Engineer: This site on the HTH hxlR-type domain-containing protein from Limosilactobacillus frumenti mixes greasy side chains with charged ones, across helices and loops. How can a nanobody cover the former without stranding the latter away from water?

Target sequence: MLIMTNATNKTGINFALQVLSNEWQPRLLFWLGFRPFDETELQQLLPNATDTTIEHNLTCLQKLGIMNPIKDDDHKWTLTDAGASLRDLMFSLCIWGRHQIDDEEDRIPDEIVEPEKQASMKELVAYGKTLDKYFH

Starting nanobody: QVQLQESGGGLVQAGGSLRLSCKASGITFKTSWMTWYRQAPGKERELVALIFGLGIGYSVDSVKGRFTISRDNVQNTVYLEMNNLKPEDTAVYYCNAKDSREGKDYWGQGTQVTVSS

A model of the two together, with the target as the first chain:
């Protein structure tokens, strides 16, 4: 069933769902939740997205107040305070969902995987090291 | 300059309680993930608990129900409430901050917790 809204029917849950149900925006929120990236780095993390797709979705997220470019750092993007809050909610949903679908607990990522395969609390805290290896 | 300073460690008898604190400065605290790790002699450092900037916290299974992580975003401080302590909880406890705006990990110097039988 399509959720159809007009300007008078917008709800807080629908604001969050427009981001979290999007094909690309949750993936951008996932990666930028770990550190800033430029669009070239984001293309490498999301190889099935075109440059135009990444640029469009970053702009949409900026208009929603979720992300901003960093003025002084080579066109890198970062989360706003609101974006960081939404990231935390999304990661909490990922942890909850993992517990419902899959009871595996001790996997540490050693390569980049798609965000929808995102895993336990232990994997989330380890992704900083995985990203360092991936881009070096 | 980033500083993480742990406190509240000490010697306690089994079954007792301690509250660890970690005060942070020089980071964007309210959007940073804060974690507690511990390292017992001869062992690798291990994750104990994580708390997101929003305040949703998680503990590992071995301490679930006994340890609770919390944070105060006004005081830039993260806490670990440790109850029903056991000798195997003896370790140096380290505070860690993951600051996504800087893309960096920061570590405190650690605080010793010793649980005697």
């Amino acid at each position: 069933m399509l959720i159809m809204t007009n300007a008078t029917n917008k709800t807080g849950i629908n604001f969050a769902l427009q981001v979290l149900s999007n094909e690309w925006q949750p993936r951008l929120l996932f990666w930028l939740g770990f550190r800033p990236f430029d669009e070239t780095e984001l293309q490498q993390l999301l190889p099935n997205a075109t440059d135009t797709t990444i640029e469009h979705n970053l702009t949409c997220l900026q208009k929603l107040g979720i992300m901003n470019p960093i003025k002084d750092d080579d066109h890198k993007w970062t989360l706003t305070d609101a974006g960081a809050s939404l990231r935390d909610l999304m990661f909490s949903l990922c942890i909850w969902g993992r517990h419902q679908i899959d009871d595996e607990e001790d996997r540490i990522p050693d390569e980049i995987v798609e965000p929808e395969k995102q895993a336990s609390m232990k994997e989330l805290v380890a992704y900083g090291k995985t990203l360092d290896k991936y881009f070096h | 300059q980033v500083q993480l300073q742990e406190s509240g460690g000490g010697l306690v008898q089994a079954g007792g309680s301690l509250r660890l604190s970690c005060k942070a400065s020089g980071i964007t605290f309210k959007t940073s993930w804060m974690t507690w790790y511990r390292q017992a002699p001869g062992k690798e450092r291990e994750l104990v608990a994580l708390i997101f900037g929003l305040g949703i916290g998680y503990s590992v299974d071995s301490v679930k129900g006994r340890f609770t992580i919390s944070r105060d975003n006004v005081q830039n401080t993260v806490y670990l409430e440790m109850n029903n302590l056991k000798p195997e909880d003896t370790a140096v406890y380290y505070c860690n901050a993951k600051d996504s705006r800087e893309g960096k990990d920061y570590w405190g110097q650690g605080t010793q917790v010793t649980v005697s039988s």

Analyst: Every structure and binding effect here is computed, and none is measured. Numbering is sequential along each chain, with no antibody scheme. Initially, the binder's Trp33 in CDR1 and Phe52 in CDR2 lie against target Phe91. Trp33 and the backbone of binder Gly53 and Leu54 hydrogen-bond to target Asp88, while binder Lys30 and Arg101 pair with target Asp81.

Engineer: What happens with the binder substitutions T35L in CDR1 and S59L in CDR2?

Analyst: They are predicted to strengthen binding. Thr35 only brushed target Val125, and Ser59 target Met121. Leu35 finds no lasting partner, and Leu59 just grazes target Arg107 and Ile108. The pose shifts, however. Binder Phe52 reaches target Ile112, Tyr58 reaches target Ile108, and Lys64 bonds to the target's Asp106 backbone, while binder Trp33 leaves target Phe34 and Leu124. The benefit may come from this repositioning. Both leucines carry forward.

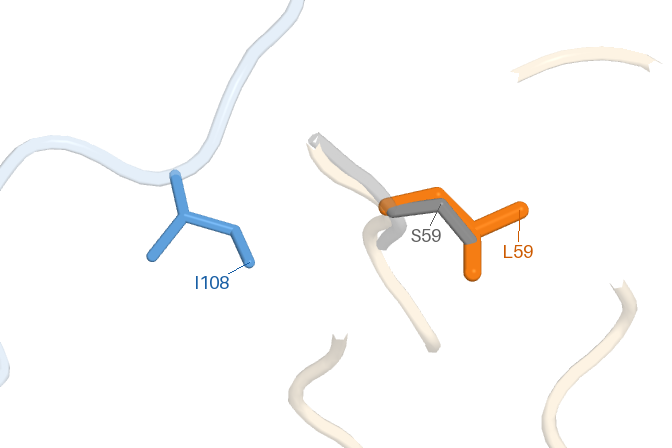
S59L near target Ile108, with the old binder laid onto the new pose, the old side chain gray, the new one orange and the target blue. Each close-up shows one of several predicted models, with close polar atoms joined by dashes; the text goes by what most predictions agree on, which may be fewer bonds.

Engineer: Building on that, what about Y58F in CDR2 and R101K in CDR3?

Analyst: This pair is predicted to be helpful. Without its hydroxyl, residue 58 gives up a hydrogen bond to target Ser92, but it keeps target Ile95 and Ile108 and adds Ile112. Lys101 retains the bond to the target's Leu79 backbone, though not arginine's salt bridge with Asp81. A nonpolar ring plausibly suits those isoleucines, but either substitution could be responsible. This becomes the best design so far.

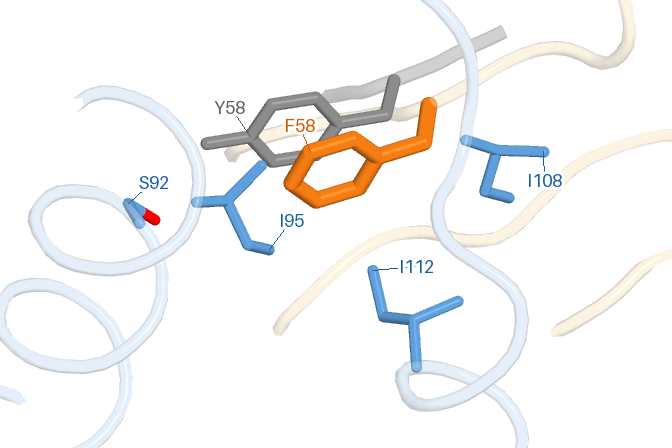
Y58F beside target Ser92, Ile95, Ile108 and Ile112.

Engineer: Suppose those positions take F58H and K101R.

Analyst: Binding is predicted to weaken sharply. His58 bonds to target Ser92 and touches Ile95 and Met121, but abandons Ile108 and Ile112. Arg101 restores the salt bridge to target Asp81, while binder Phe52 loses target Ile112. The regained polar links apparently cannot replace the hydrophobic contact, so the design with Phe58 and Lys101 remains the basis for comparison.

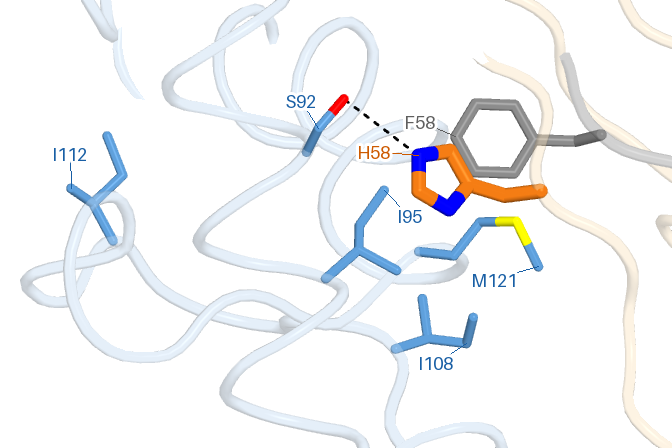
F58H with target Ser92, Ile95, Ile108, Ile112 and Met121.

Engineer: How do L50Q and F52P, both in CDR2, fare?

Analyst: They are predicted to be very harmful. Leu50 rested against target Ile112, and Phe52 against Asp88, Phe91 and Ile112. The candidate has no reliable placement, so its contacts are unknown. Glutamine adds polarity, and proline removes an aromatic ring while constraining the backbone. Either might disrupt this patch.

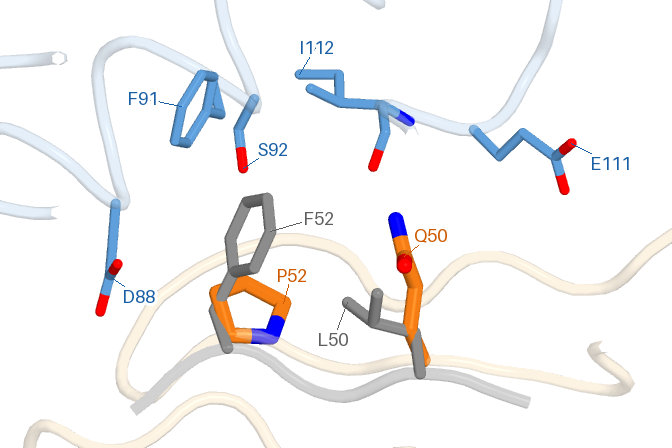
F52P and L50Q near target Asp88, Phe91 and Ile112.

Engineer: What about K101V with G103M in CDR3?

Analyst: The pair is predicted to weaken binding greatly. Val101 cannot make lysine's side-chain bond to the target's Leu79 backbone. Met103 settles against target Arg35 and Pro36, which glycine only skimmed, but binder Phe58 loses target Ile112. The added contact at the edge does not seem to repay those losses.

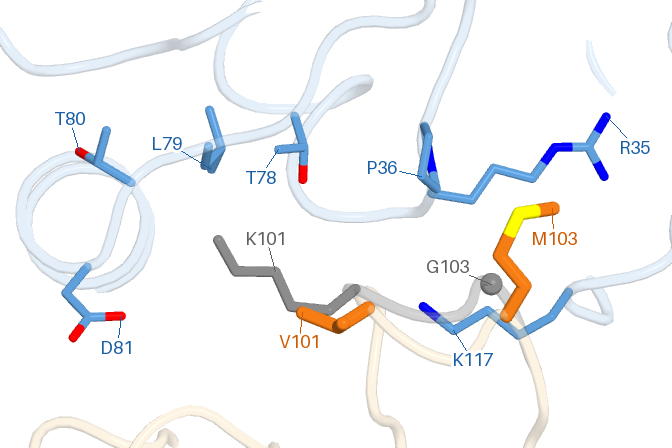
G103M and K101V with target Arg35, Pro36, Leu79 and Asp81.

Engineer: And T31Y in CDR1 alongside F52L?

Analyst: These are predicted to be strongly harmful. Residue 31 trades contact with target Ala84 for contact and a hydrogen bond with Asp81. Leu52 keeps target Asp88 but misses Phe91 and Ile112, and binder Phe58 also leaves Ile112. Leucine is hydrophobic, but may be too small to span what the ring covered.

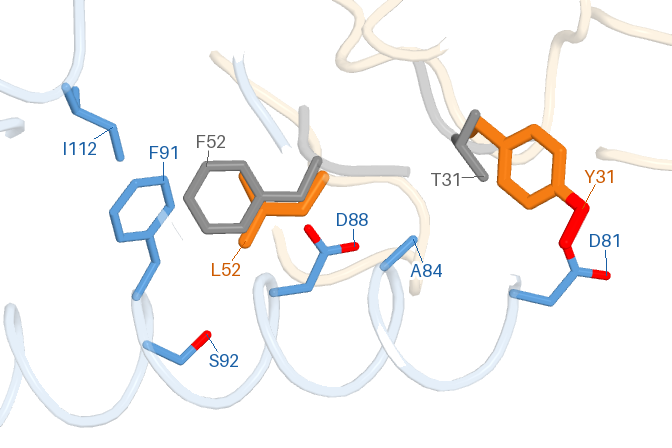
F52L and T31Y with target Asp81, Ala84, Asp88, Phe91 and Ile112.

Engineer: What if T31F is paired with S100N in CDR3?

Analyst: That candidate is predicted to weaken binding substantially. Phe31 keeps target Ala84 and adds Asp81, whose salt bridge passes from binder Lys30 to Lys101. Asn100 bonds to target Lys117, giving up serine's bond to the Gly33 backbone and its contact with Phe34. Binder Phe58 loses target Ile112, suggesting that the disturbance spreads beyond the substituted sites.

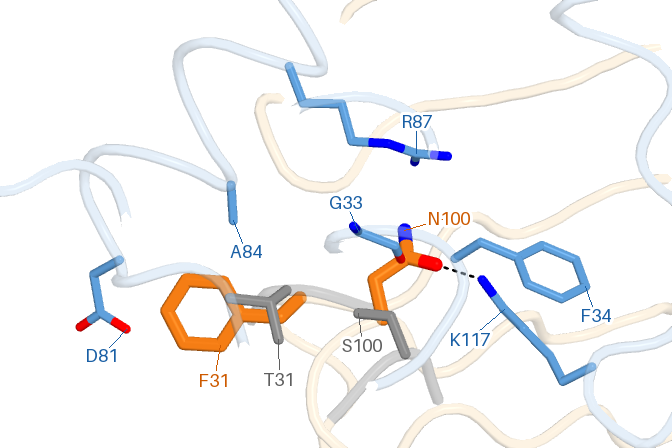
S100N and T31F with target Gly33, Phe34, Asp81, Ala84 and Lys117.

Engineer: K98R and K101R both preserve charge in CDR3. What do they do?

Analyst: They are predicted to be highly harmful. Lys98 sat loosely by target Glu114, Pro115 and Lys117, whereas Arg98 touches Val125 and bonds to its backbone. Arg101 keeps the target Leu79 bond and adds the Asp81 salt bridge. The pose moves, with binder Leu35 and Leu47 meeting target Val125 while Leu50 and Phe52 leave target Ile112. Preserving charge evidently need not preserve the fit.

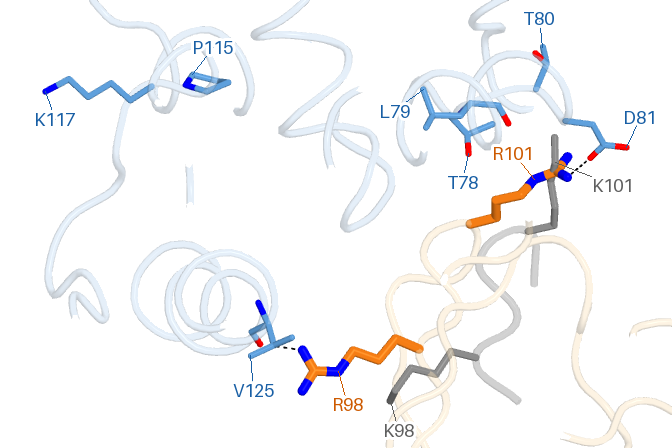
K101R and K98R with target Leu79, Asp81, Lys117 and Val125.

Engineer: How about L54Y in CDR2 with G103L?

Analyst: Together they are predicted to weaken binding markedly. Leu54 nestled against target Asp88 and Leu89, with its backbone bonded to Asp88. Tyr54 exchanges all that for contact with target Ser85, perhaps because the ring fits poorly. Leu103 reaches target Phe34, which glycine did not, but binder Leu50 and Phe58 both lose target Ile112.

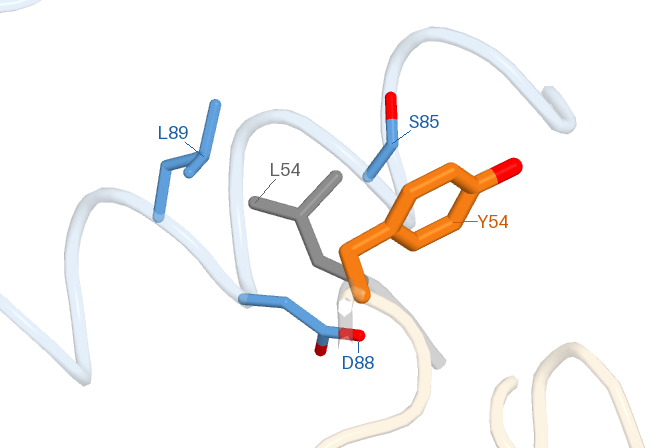
L54Y beside target Ser85, Asp88 and Leu89.

Engineer: What comes of F52G with G103S?

Analyst: This combination is predicted to be severely harmful, and it yields no trustworthy pose. Glycine removes the ring that covered target Phe91 and Ile112, which could leave a hollow. Ser103 replaces a residue with only glancing contacts, but its share of the effect cannot be separated.

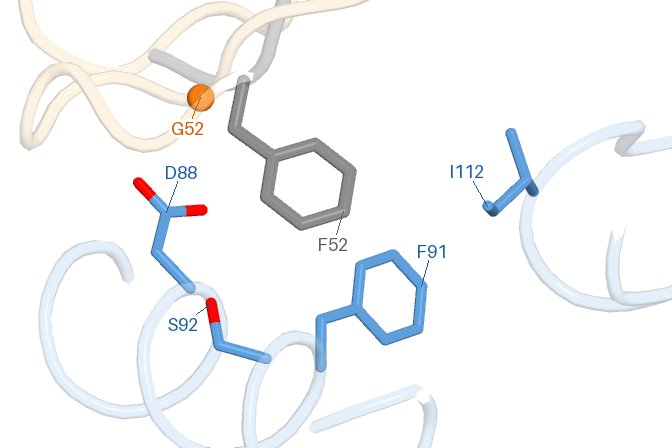
F52G near target Asp88, Phe91, Ser92 and Ile112.

Engineer: And two serines in CDR3, K101S and D105S?

Analyst: Binding is predicted to weaken considerably. Ser101 loses the bond to target Leu79 and merely brushes Pro36. Ser105 removes a like-charge pairing with target Glu116, but also forfeits aspartate's contact with Lys117 and its bond to that backbone. Binder Leu50 and Phe58 leave target Ile112. Any relief from repulsion appears to be outweighed.

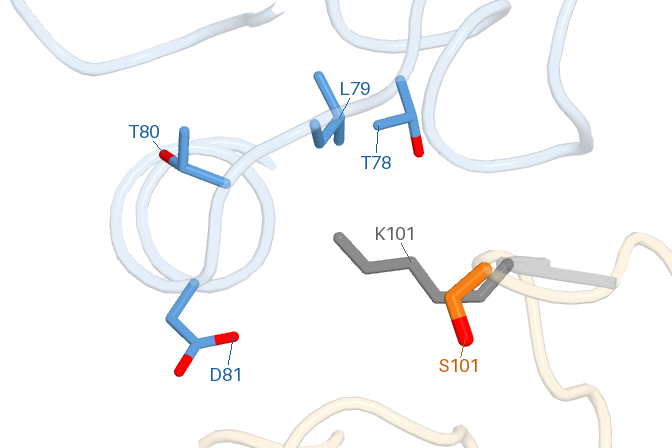
K101S near target Thr78, Leu79, Thr80 and Asp81.

Engineer: What does F52L do when accompanied by K104Q in CDR3?

Analyst: The two are predicted to be very harmful. Leu52 again holds target Asp88 without Phe91 or Ile112, and binder Leu50 and Phe58 lose Ile112 too. Lys104 had only a faint contact with target Lys117, and Gln104 has nothing persistent. Seeing the same local loss with a different partner strengthens the inference that position 52 needs its ring.

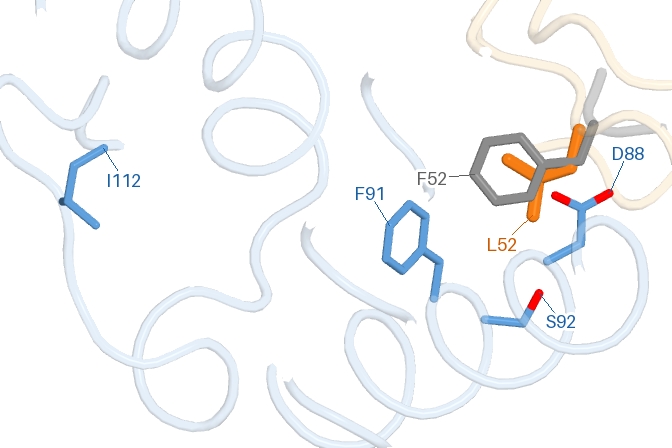
F52L with target Asp88, Phe91, Ser92 and Ile112.

Engineer: How does the nanobody take F58W and G103F?

Analyst: They are predicted to weaken binding drastically. Phe58 fitted among target Ile95, Ile108 and Ile112, while Gly103 lay at the fringe. Tryptophan might crowd the isoleucines, or phenylalanine might distort CDR3. With the candidate's placement uncertain, contacts cannot settle which.

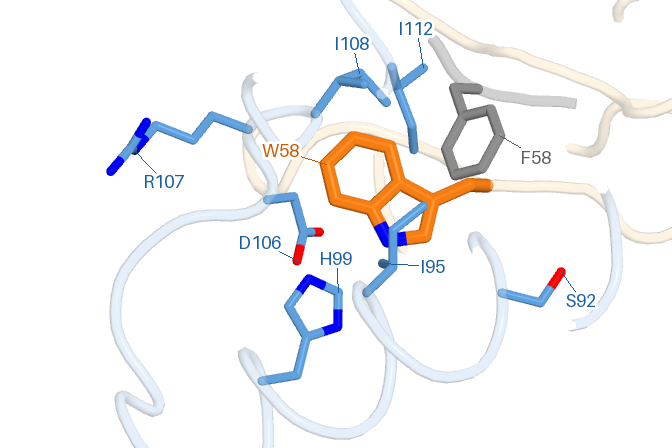
F58W with target Ser92, Ile95, Ile108 and Ile112.

Engineer: Consider F52G together with D99K in CDR3.

Analyst: That is predicted to be extremely harmful, and no dependable complex emerges. The ring against target Phe91 and Ile112 is gone again. Asp99 was only marginally in contact with target Lys117, though a lysine there could repel it. Both candidates containing Gly52 lack a convincing pose, which casts suspicion on that substitution.

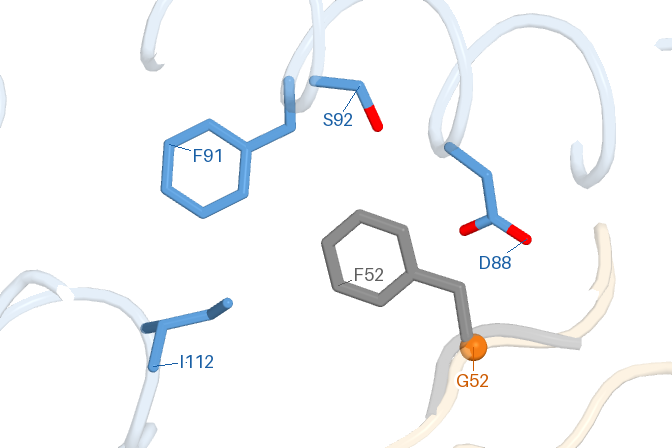
F52G laid onto the earlier design's pose, near target Asp88, Phe91 and Ile112.

Engineer: What about I56N in CDR2 with K98R?

Analyst: The pair is predicted to weaken binding by a wide margin. Ile56 hovered near target Asp88, Leu89 and Ser92, and Asn56 now hydrogen-bonds to Ser92. Arg98 again engages target Val125, the pose shifts, and binder Leu50 and Phe52 lose target Ile112. This recurring pattern suggests that Arg98 draws the binder toward a less favorable arrangement.

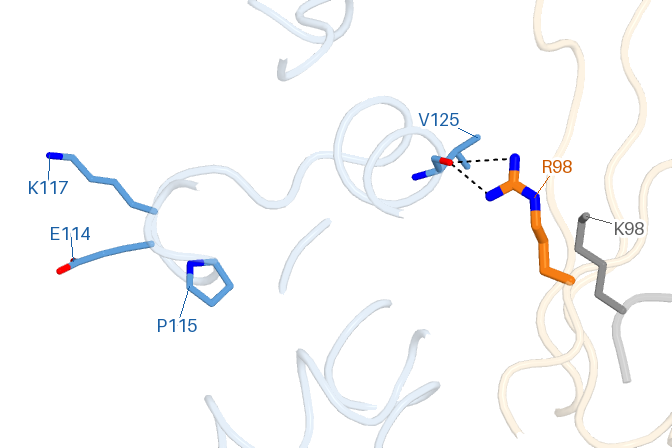
K98R with target Glu114, Pro115, Lys117 and Val125.

Engineer: And W33Y in CDR1 plus G103E?

Analyst: These substitutions are predicted to be deeply harmful, leaving the binder's position unresolved. Trp33 lay against target Arg87, Phe91 and Glu114 while hydrogen-bonding to Asp88. Tyrosine's smaller ring and differently placed donor may not do both jobs. Glu103 also brings charge and reduced backbone freedom where glycine was, so the cause stays ambiguous.

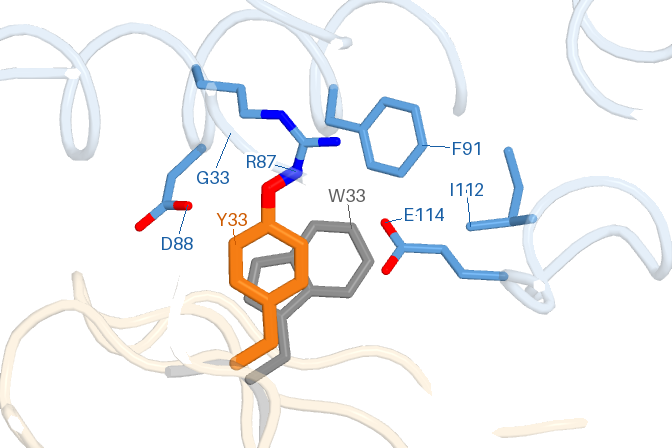
W33Y with target Arg87, Asp88, Phe91 and Glu114.

Engineer: What follows from L50E with G103N?

Analyst: Binding is predicted to weaken steeply, and again no credible pose results. Glutamate replaces a leucine that touched target Ile112, and burying a charge there would probably be costly. Asn103 may contribute by changing the shape of CDR3, but no contacts are available to show it.

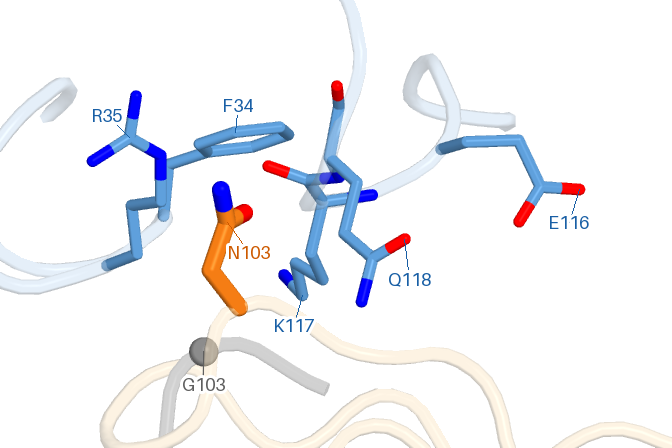
G103N laid onto the earlier design's pose, near target Phe34, Arg35, Glu116 and Lys117.

Engineer: How do L50F and S100N compare?

Analyst: They are predicted to be harmful, though less so than the other rejected candidates. Phe50 keeps leucine's contact with target Ile112 and adds Ile108, while binder Phe58 loses Ile112, perhaps through competition for space. Asn100 touches target Gly33 and bonds to Lys117, but lacks serine's Gly33 backbone bond and Phe34 contact. Binder Lys64 gains a salt bridge to target Asp106, apparently too little compensation.

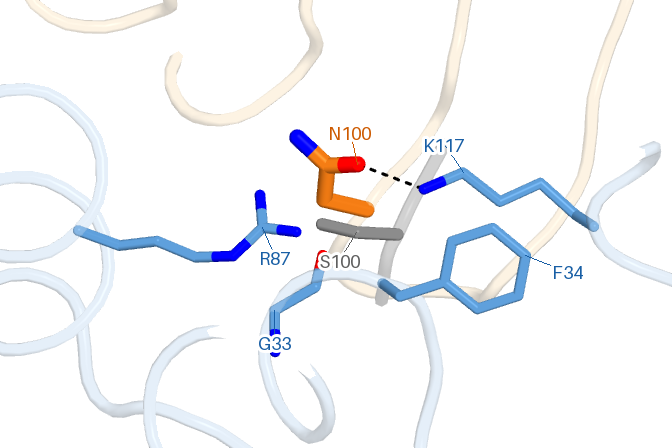
S100N with target Gly33, Phe34, Arg87 and Lys117.

Engineer: Which design comes out best overall?

Analyst: The one carrying T35L, Y58F, S59L and R101K. It is predicted to strengthen binding greatly relative to the start, and its interface is modelled with confidence.

Final nanobody: QVQLQESGGGLVQAGGSLRLSCKASGITFKTSWMLWYRQAPGKERELVALIFGLGIGFLVDSVKGRFTISRDNVQNTVYLEMNNLKPEDTAVYYCNAKDSKEGKDYWGQGTQVTVSS

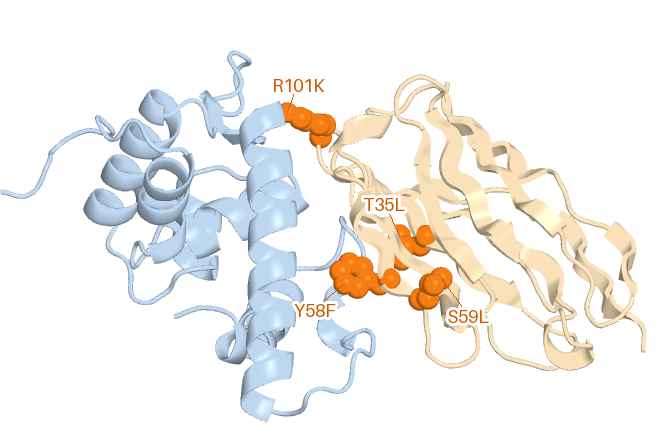
The whole final complex, with the target pale blue, the binder pale orange and the side chains that differ from the start as orange spheres.

Engineer: What does this target want from a binder?

Analyst: The predictions favor a closely fitted hydrophobic group of binder Leu50, Phe52 and Phe58, which together cover target Phe91, Ile95, Ile108 and Ile112. Every rejected candidate with a usable pose loses some contact with Ile112. Alongside that group, they favor tryptophan at binder position 33 and leucine at 54, with Trp33 and the CDR2 backbone donating hydrogen bonds to target Asp88.

At the rim, they favor binder Lys30 paired with target Asp81, a small Thr31, and Ser100, Lys101 and Asp105 bonding to the target backbone at Gly33, Leu79 and Lys117 respectively. They disfavor polar residues at binder position 50, losing the ring at 52, histidine or tryptophan at 58, arginine at 98 and replacing Gly103. Because the substitutions come in pairs, each preference is an inference, but an extra hydrogen bond or salt bridge repeatedly fails to make up for a disturbed hydrophobic fit.